# Edits to a nanobody against a Halostella copper-binding protein

The target was a plastocyanin/azurin family copper-binding protein from Halostella.

Target sequence: MPRRRAFLSAAVVGVTGFSGCTGLLGTGDSSEPDGNVVELTGTNEFNPDEMTVQTGTTVTWEWTSPNHNIVVDSQPDDADWDGHEQIESSGHTYEHTFTVAGQYDYYCKPHQSTGMTGTIHVEEGEEEQEE

Starting nanobody, numbered sequentially along the chain: QVQLQESGGGLVQAGGSLRLSCAASRSDVIIWNANWYRQPPGMQRELVATINNEDGTDYADSVKGRFTISRDRARNTVYLQMNSLKPEDTGVYYCNADVLDLSIRLFSNYWGQGTQVTVSS

Computed backbone of the complex, before any changes:
């Protein structure tokens, strides 16, 4: 059911209110509603399968089903994300903090040929502008 | 600690057939995606055939219609059936595979030691 465009389209829509509910305003605080959590589901999907965060954001992957890992398919030249290649089961969590802007494509090796793939878009973090 | 072992190579006349096998040295590993490569005399190693874990296959143009890659999951073995062999098929054939090691729950890629195929005219 989750659609990739739901997360990307939020990038164009202005922030409505002080507490955003989208990954576009990620803060690196993985325990809050900013949407920096990716579930590895029982239907063999990353959910969301596409997320946009800013540099410095920590993303948390949560296994809610068995037999998944995280293998990096492509990433920016300066990045050194290793993924999490050990196969894990329900209840496992893994975190990574993204510091290099760009697109990170990844997949679950056991379920690659059935389409278990994901993308993290990392944008340069915003600074206070008016200087 | 995992070794891939090829077998089934040998000398055959042009037009003949051979079946190569690739098996893992341990019973607690699973061959996942697998490939056959060959190295002709004096040349670089080249890809011949691939099989993924969904049994999707692909072939080099030079062997399409003559070679078939397959697997037997119960025996954890990958095969290359080579029909209508030509002298140009001569070379050392290598198995290459992603292997899931169940004891440590990790994939790793391994190469076999190779098996010689010689096709005489």
């Amino acid at each position: 059911m989750p659609r990739r465009r739901a997360f990307l389209s939020a990038a164009v829509v202005g922030v409505t209110g002080f507490s955003g509910c989208t990954g576009l305003l990620g803060t690196g605080d993985s325990s809050e509603p900013d949407g920096n959590v990716v579930e590895l589901t029982g239907t063999n999907e990353f959910n969301p399968d596409e997320m946009t965060v800013q540099t410095g954001t920590t993303v948390t992957w949560e296994w809610t089903s068995p037999n998944h890992n995280i293998v990096v398919d492509s990433q920016p030249d300066d990045a050194d994300w290793d993924g999490h290649e050990q196969i894990e089961s329900s209840g496992h969590t893994y975190e990574h903090t993204f510091t290099v802007a760009g697109q990170y494509d990844y997949y679950c090796k056991p379920h690659q040929s059935t389409g278990m793939t994901g993308t993290i878009h990392v944008e340069e973090g915003e600074e206070e502008q008016e200087e | 600690q995992v070794q891939l072992q090829e077998s089934g190579g040998g000398l055959v006349q042009a037009g003949g057939s051979l079946r190569l096998s690739c098996a893992a040295s341990r019973s607690d590993v699973i061959i996942w995606n697998a490939n056959w490569y060959r190295q002709p005399p004096g040349m670089q190693r080249e890809l011949v055939a691939t099989i993924n874990n969904e049994d999707g296959t692909d072939y080099a143009d030079s062997v399409k219609g003559r070679f078939t890659i397959s697997r037997d999951r119960a025996r954890n073995t990958v095969y290359l059936q080579m029909n209508s062999l030509k002298p140009e098929d001569t070379g050392v054939y290598y198995c290459n595979a992603d292997v899931l090691d169940l004891s440590i729950r990790l994939f790793s890629n391994y190469w076999g030691q190779g098996t010689q195929v010689t096709v005489s005219s």

Every structure and effect described here was computed, not measured, and rests on how a prediction model rated the interface.

## Trial 1: Asp98→His and Arg105→Ala

With Asp98→His and Arg105→Ala in CDR3, the nanobody greatly underperformed the starting design in silico. Asp98 had formed a salt bridge with target Lys109. Arg105 had formed another with target Glu88, while resting against Ile87 and hydrogen bonding to its backbone. The variant had no reliable placement on the target, plausibly because both charge pairs were gone.

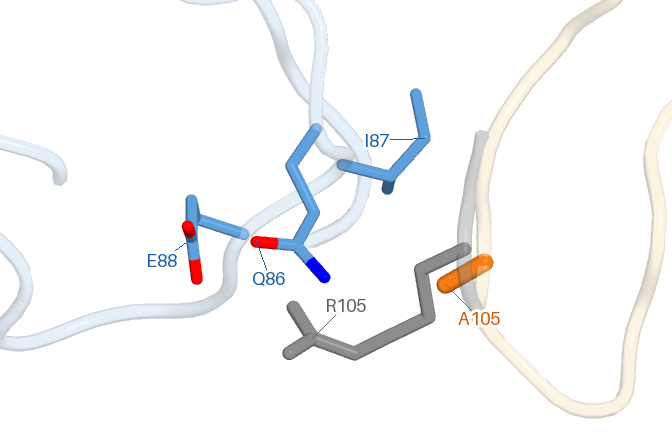
Arg105→Ala, overlaid on the earlier pose, with the old side chain gray, the new one orange and target Gln86, Ile87 and Glu88 blue. Throughout, dashed lines are the polar contacts of just the one model drawn; the description keeps to bonds found in a majority of the models.

## Trial 2: Arg105→Gly

Arg105→Gly alone made the modelled interaction much weaker, and no dependable complex was predicted. Glycine can still form backbone hydrogen bonds, but it offers no charge to target Glu88 and no side chain to Ile87. It may also have loosened the loop.

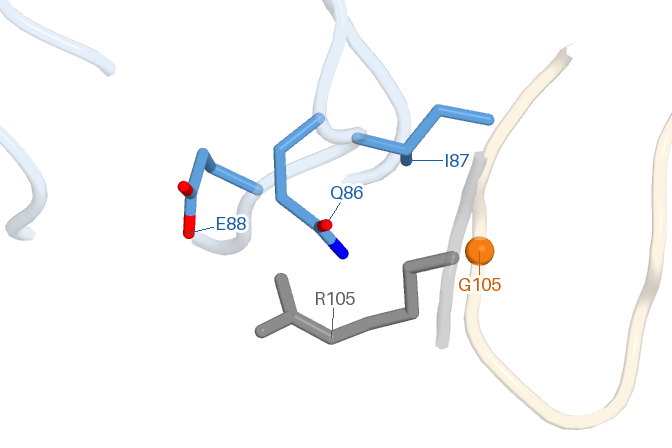
Arg105→Gly beside target Gln86, Ile87 and Glu88.

## Trial 3: Phe107→Asn

The CDR3 edit Phe107→Asn also underperformed by a wide margin in silico. The phenyl ring had lain against target Lys109 and Pro110, whose hydrocarbon portions suit a nonpolar partner. A small polar amide probably could not cover that surface, although the variant's position was too uncertain to show this.

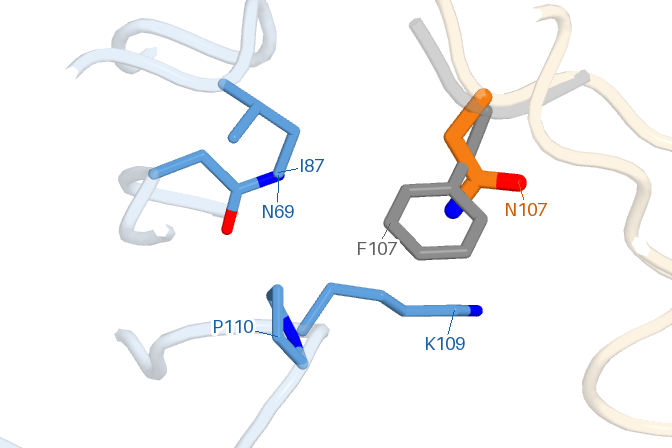
Phe107→Asn, overlaid on the earlier pose, with target Asn69, Ile87, Lys109 and Pro110.

## Trial 4: Arg105→Ala and Leu106→Pro

Pairing Arg105→Ala with Leu106→Pro sharply weakened the modelled interaction and left the docking unresolved. Leu106 had been in contact with target Glu85 and Gln86. Proline could have distorted this stretch of CDR3, but losing the arginine may have been sufficient.

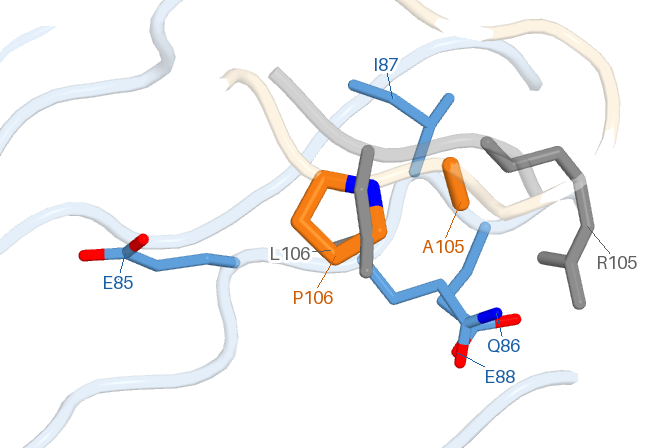
Arg105→Ala and Leu106→Pro, superimposed on the earlier pose, with target Glu85 through Glu88.

## Trial 5: Glu54→Tyr and Arg105→Tyr

A much weaker modelled interaction followed Glu54→Tyr in CDR2 and Arg105→Tyr in CDR3. Glu54 had touched and hydrogen bonded to target Ser113. Neither tyrosine could be located reliably at the interface, but a neutral ring at 105 would not replace the salt bridge to target Glu88.

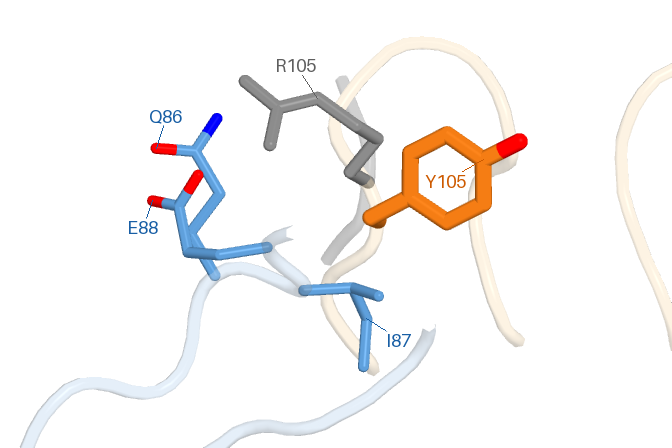
Arg105→Tyr, overlaid on the earlier pose, with target Gln86, Ile87 and Glu88.

## Trial 6: Leu106→Asn

Leu106→Asn by itself heavily underperformed the starting design in silico, with no settled binding mode. Although target Glu85 and Gln86 have polar tips, their stems are hydrocarbon. Leucine probably fitted against these better than the similarly sized but polar asparagine could.

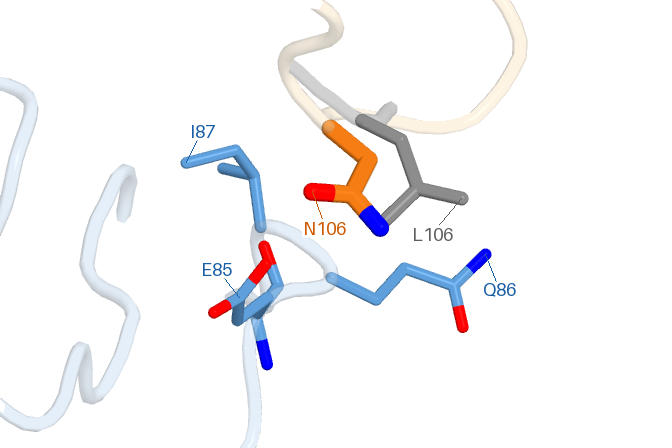
Leu106→Asn, superimposed on the earlier pose, with target Glu85, Gln86 and Ile87.

## Trial 7: Ile104→Phe and Phe107→Val

When Ile104→Phe was combined with Phe107→Val, the modelled interaction became far weaker and its geometry uncertain. Ile104 had hydrogen bonded to target Gln86 through its backbone, which phenylalanine could in principle also do. Valine's short reach toward target Lys109 and Pro110 was therefore a plausible cause, though added bulk at 104 could not be excluded.

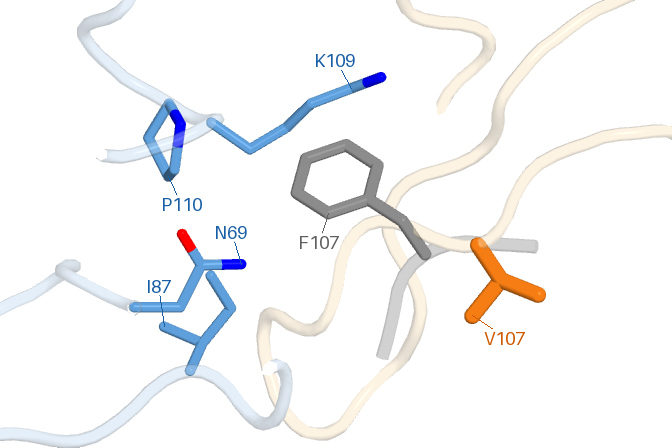
Phe107→Val, overlaid on the earlier pose, with target Asn69, Ile87, Lys109 and Pro110.

## Trial 8: Asn53→Asp and Leu100→Tyr

The variant carrying Asn53→Asp in CDR2 and Leu100→Tyr in CDR3 outperformed the starting design in silico and became the current lead. Asn53 had lacked a consistent partner, whereas Asp53 hydrogen bonded to target Ser113, and the binder's Glu54 lost its own bond to that serine. Leu100 had only grazed target Ile87, while the larger tyrosine packed against it. A carboxylate is a good hydrogen bond acceptor and a ring suits a nonpolar side chain, so either edit or both could have helped.

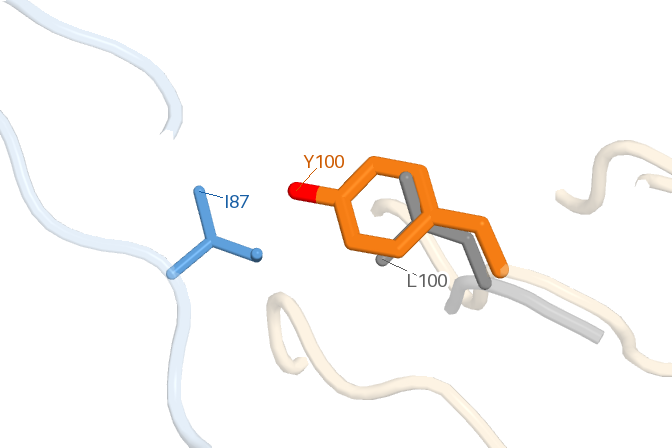
Leu100→Tyr beside target Ile87.

## Trial 9: Asp98→Asn and Phe107→Gly

Relative to the current lead, Asp98→Asn with Phe107→Gly gave a far weaker modelled interaction and no trustworthy placement. Both original residues had met target Lys109, and in this lead Phe107 reached Ile87 as well as Pro110. The lysine presumably lost its countercharge and its nonpolar cover together.

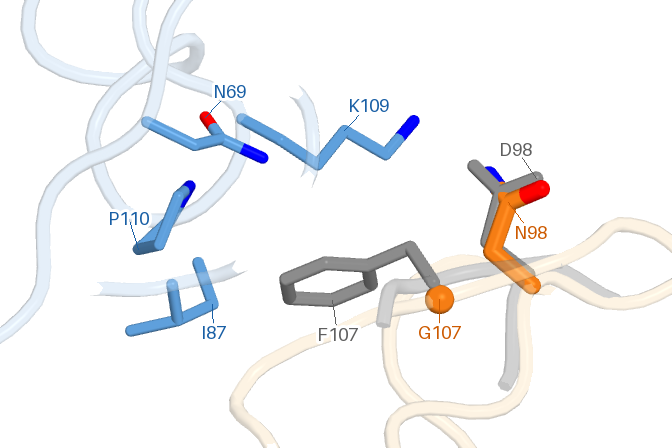
Phe107→Gly and Asp98→Asn, overlaid on the earlier pose, with target Asn69, Ile87, Lys109 and Pro110.

## Trial 10: Arg105→Asn

Arg105→Asn greatly underperformed in silico. In the current lead, the arginine lay against target Gln86 and retained its bonds to Ile87 and Glu88. No clear complex emerged with asparagine, suggesting that polarity could not substitute for arginine's length and charge.

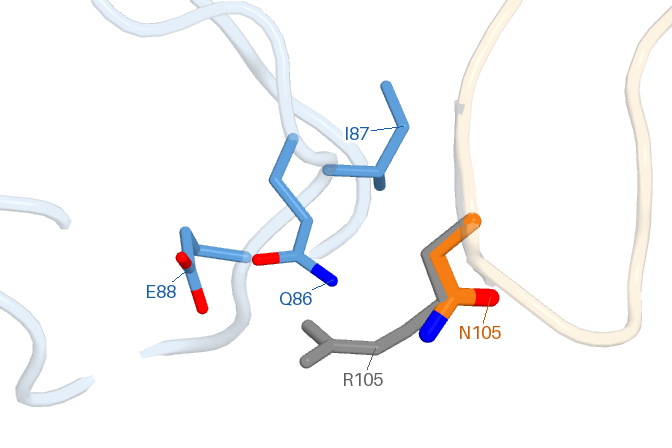
Arg105→Asn, superimposed on the earlier pose, with target Gln86, Ile87 and Glu88.

## Trial 11: Glu54→Trp

Glu54→Trp weakened the modelled interaction, though less severely than the earlier losses. Glu54 had rested against target Thr114, and tryptophan kept that contact while adding a hydrogen bond to Ser113. The contacts thus did not explain the decline, and the glutamate was retained.

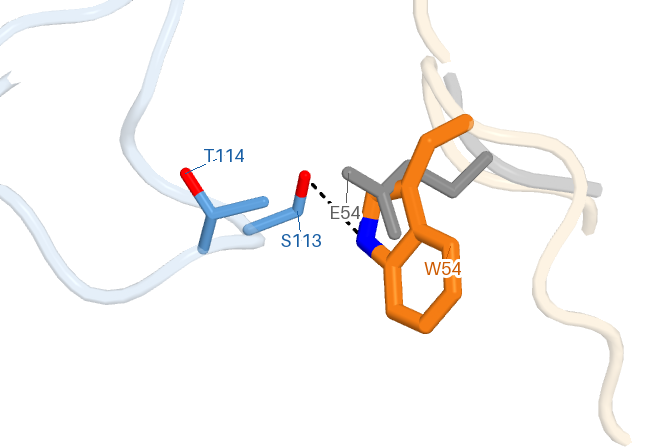
Glu54→Trp beside target Ser113 and Thr114.

## Trial 12: Gly56→Ser and Ser108→Lys

Gly56→Ser in CDR2 and Ser108→Lys in CDR3 together strengthened the modelled interaction, and both entered the current lead. Neither position consistently touched the target before or after. An indirect effect on loop shape or overall charge was possible, but neither edit could be credited individually.

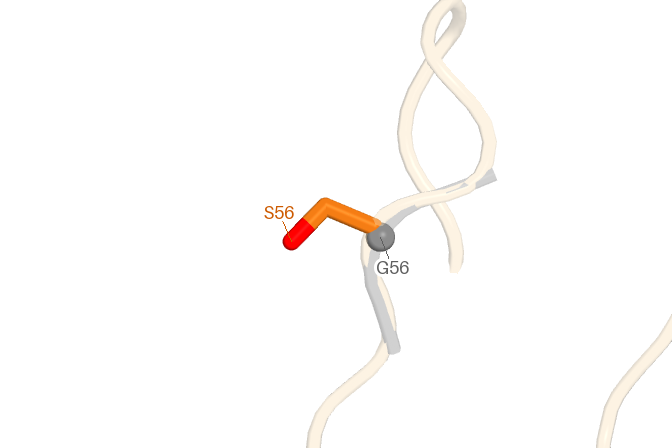
Gly56→Ser, with no target residue near enough to be drawn.

## Trial 13: Asn33→Tyr and Asp98→Gln

With Asn33→Tyr in CDR1 and Asp98→Gln, the design underperformed badly in silico and could not be positioned with confidence. Asn33 had only brushed target Lys109, the salt bridge partner of Asp98. Removing the negative charge, crowding the lysine with a ring, or both may have been responsible.

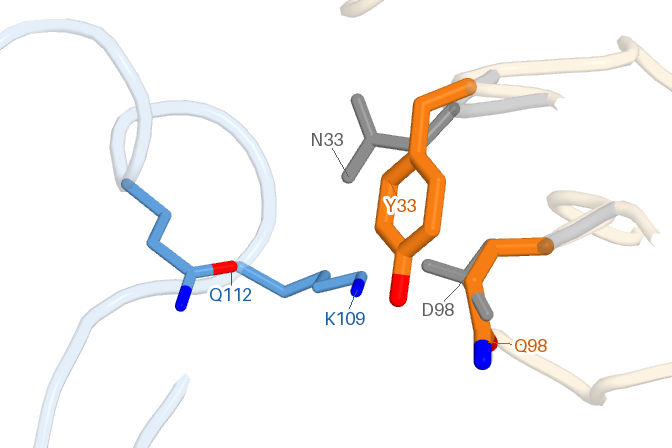
Asn33→Tyr and Asp98→Gln, overlaid on the earlier pose, with target Lys109 and Gln112.

## Trial 14: Asp98→Asn and Phe107→Tyr

Asp98→Asn and Phe107→Tyr left the modelled interaction much weaker and the arrangement uncertain. Both edits roughly preserved shape. However, the amide could not form a salt bridge with target Lys109, and tyrosine would bring a hydroxyl to the largely nonpolar contact with Ile87, Lys109 and Pro110. Their separate costs were unknown.

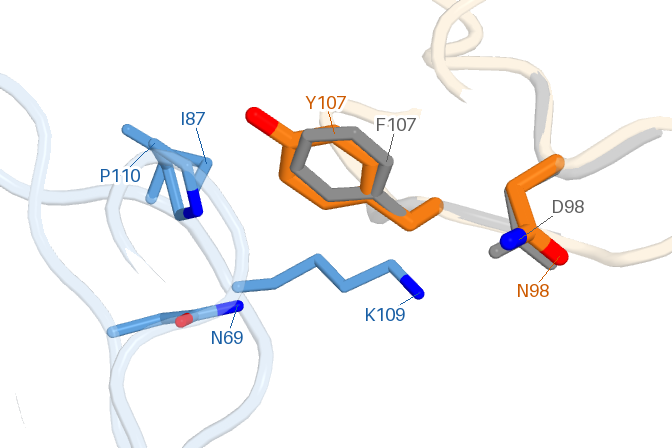
Phe107→Tyr and Asp98→Asn, superimposed on the earlier pose, with target Asn69, Ile87, Lys109 and Pro110.

## Trial 15: Asp53→Asn

The reversion Asp53→Asn greatly underperformed the current lead in silico. The hydrogen bond to target Ser113 disappeared, and asparagine found no lasting contact. Because the two side chains are nearly identical in size, the carboxylate appeared to be what mattered in this background. This supported a role for Asp53 in trial 8 without establishing how much Tyr100 had added.

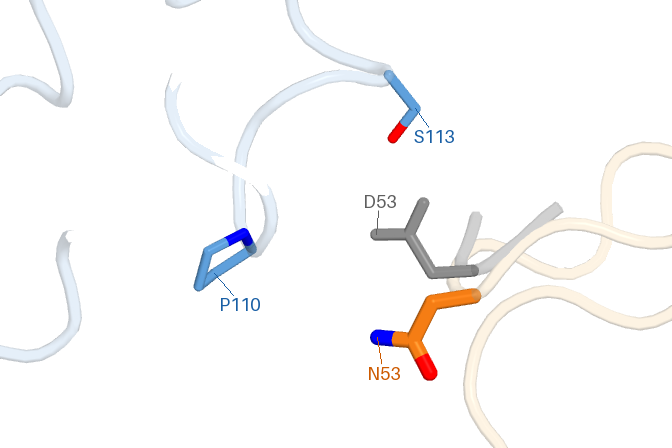
Asp53→Asn beside target Pro110 and Ser113.

## Trial 16: Arg105→Leu and Phe107→Tyr

After Arg105→Leu and Phe107→Tyr, the modelled interaction was far weaker, with no well-defined docking. Leucine offered hydrocarbon bulk but no charge for target Glu88. Since every other replacement of Arg105 had also fared poorly, the result said little about tyrosine at 107.

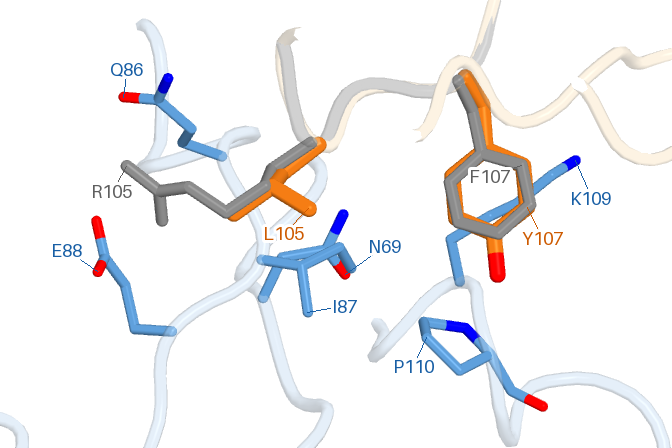
Phe107→Tyr and Arg105→Leu, overlaid on the earlier pose, with target Asn69, Gln86 through Glu88, Lys109 and Pro110.

## Trial 17: Tyr100→Pro and Phe107→Lys

Tyr100→Pro with Phe107→Lys underperformed severely in silico. Both rings that had contacted target Ile87 were removed. Proline may also have bent CDR3, and the new lysine may have repelled target Lys109, but the predicted complex was too uncertain to tell.

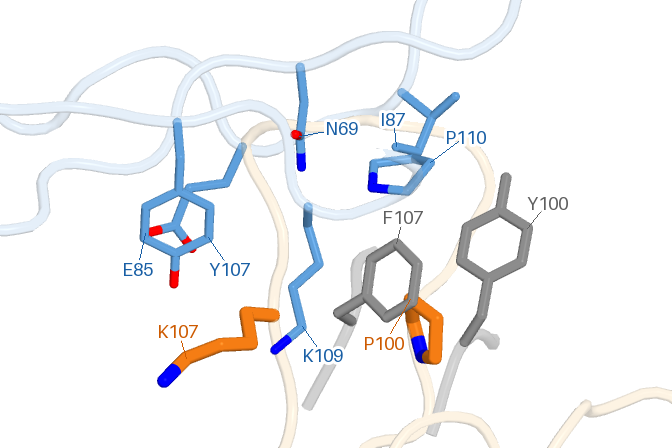
Phe107→Lys and Tyr100→Pro, overlaid on the earlier pose, with target Asn69, Glu85, Ile87, Tyr107, Lys109 and Pro110.

## Trial 18: Asn33→Asp

Asn33→Asp made the modelled interaction stronger and was kept. A glancing contact with target Lys109 became a salt bridge, alongside the one from the binder's Asp98. The gain probably came from placing more negative charge by the lysine without adding bulk.

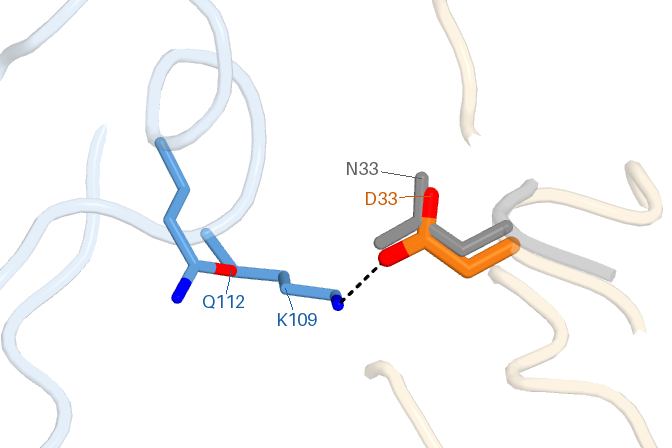
Asn33→Asp beside target Lys109 and Gln112.

## Asn33→Asp, Asn53→Asp, Gly56→Ser, Leu100→Tyr and Ser108→Lys combined

The best design carried these five edits. It far outperformed the starting nanobody in silico, and its interface was predicted with confidence.

Final sequence: QVQLQESGGGLVQAGGSLRLSCAASRSDVIIWDANWYRQPPGMQRELVATINDEDSTDYADSVKGRFTISRDRARNTVYLQMNSLKPEDTGVYYCNADVYDLSIRLFKNYWGQGTQVTVSS

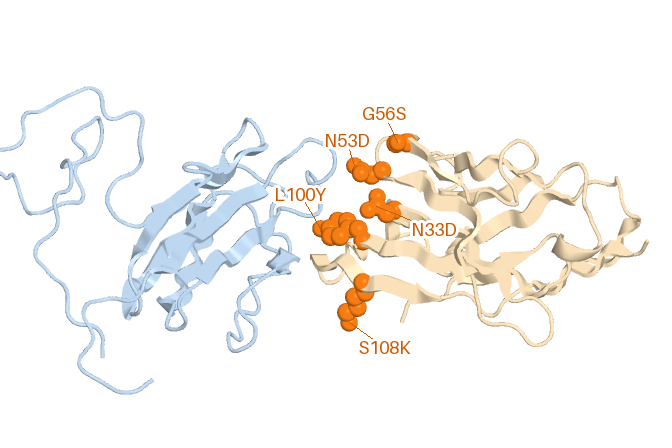
The whole final complex, with the target pale blue, the binder pale orange and side chains that differ from the start as orange spheres.

The predictions favored a binder that complemented the charges on two target loops: Arg105 for target Glu88, and Asp33 and Asp98 for target Lys109. They also favored nonpolar packing from CDR3, with Leu106 against target Glu85 and Gln86, Phe107 across Ile87, Lys109 and Pro110, and Tyr100 on Ile87. In CDR2, aspartate was preferred at 53 for target Ser113, and glutamate over tryptophan at 54. The binder's Trp32, which lay on target Pro110, was never varied, and Asp98, Tyr100, Ile104, Ser56 and Lys108 were tested only in paired edits.

The predictions argued against replacing Arg105, putting a small polar residue at 106 or 107, or neutralizing Asp53. Every variant that gave up the charge at 98 or the phenylalanine at 107 also underperformed in silico, so the favored course was to preserve this CDR3 core and add complementary contacts around it.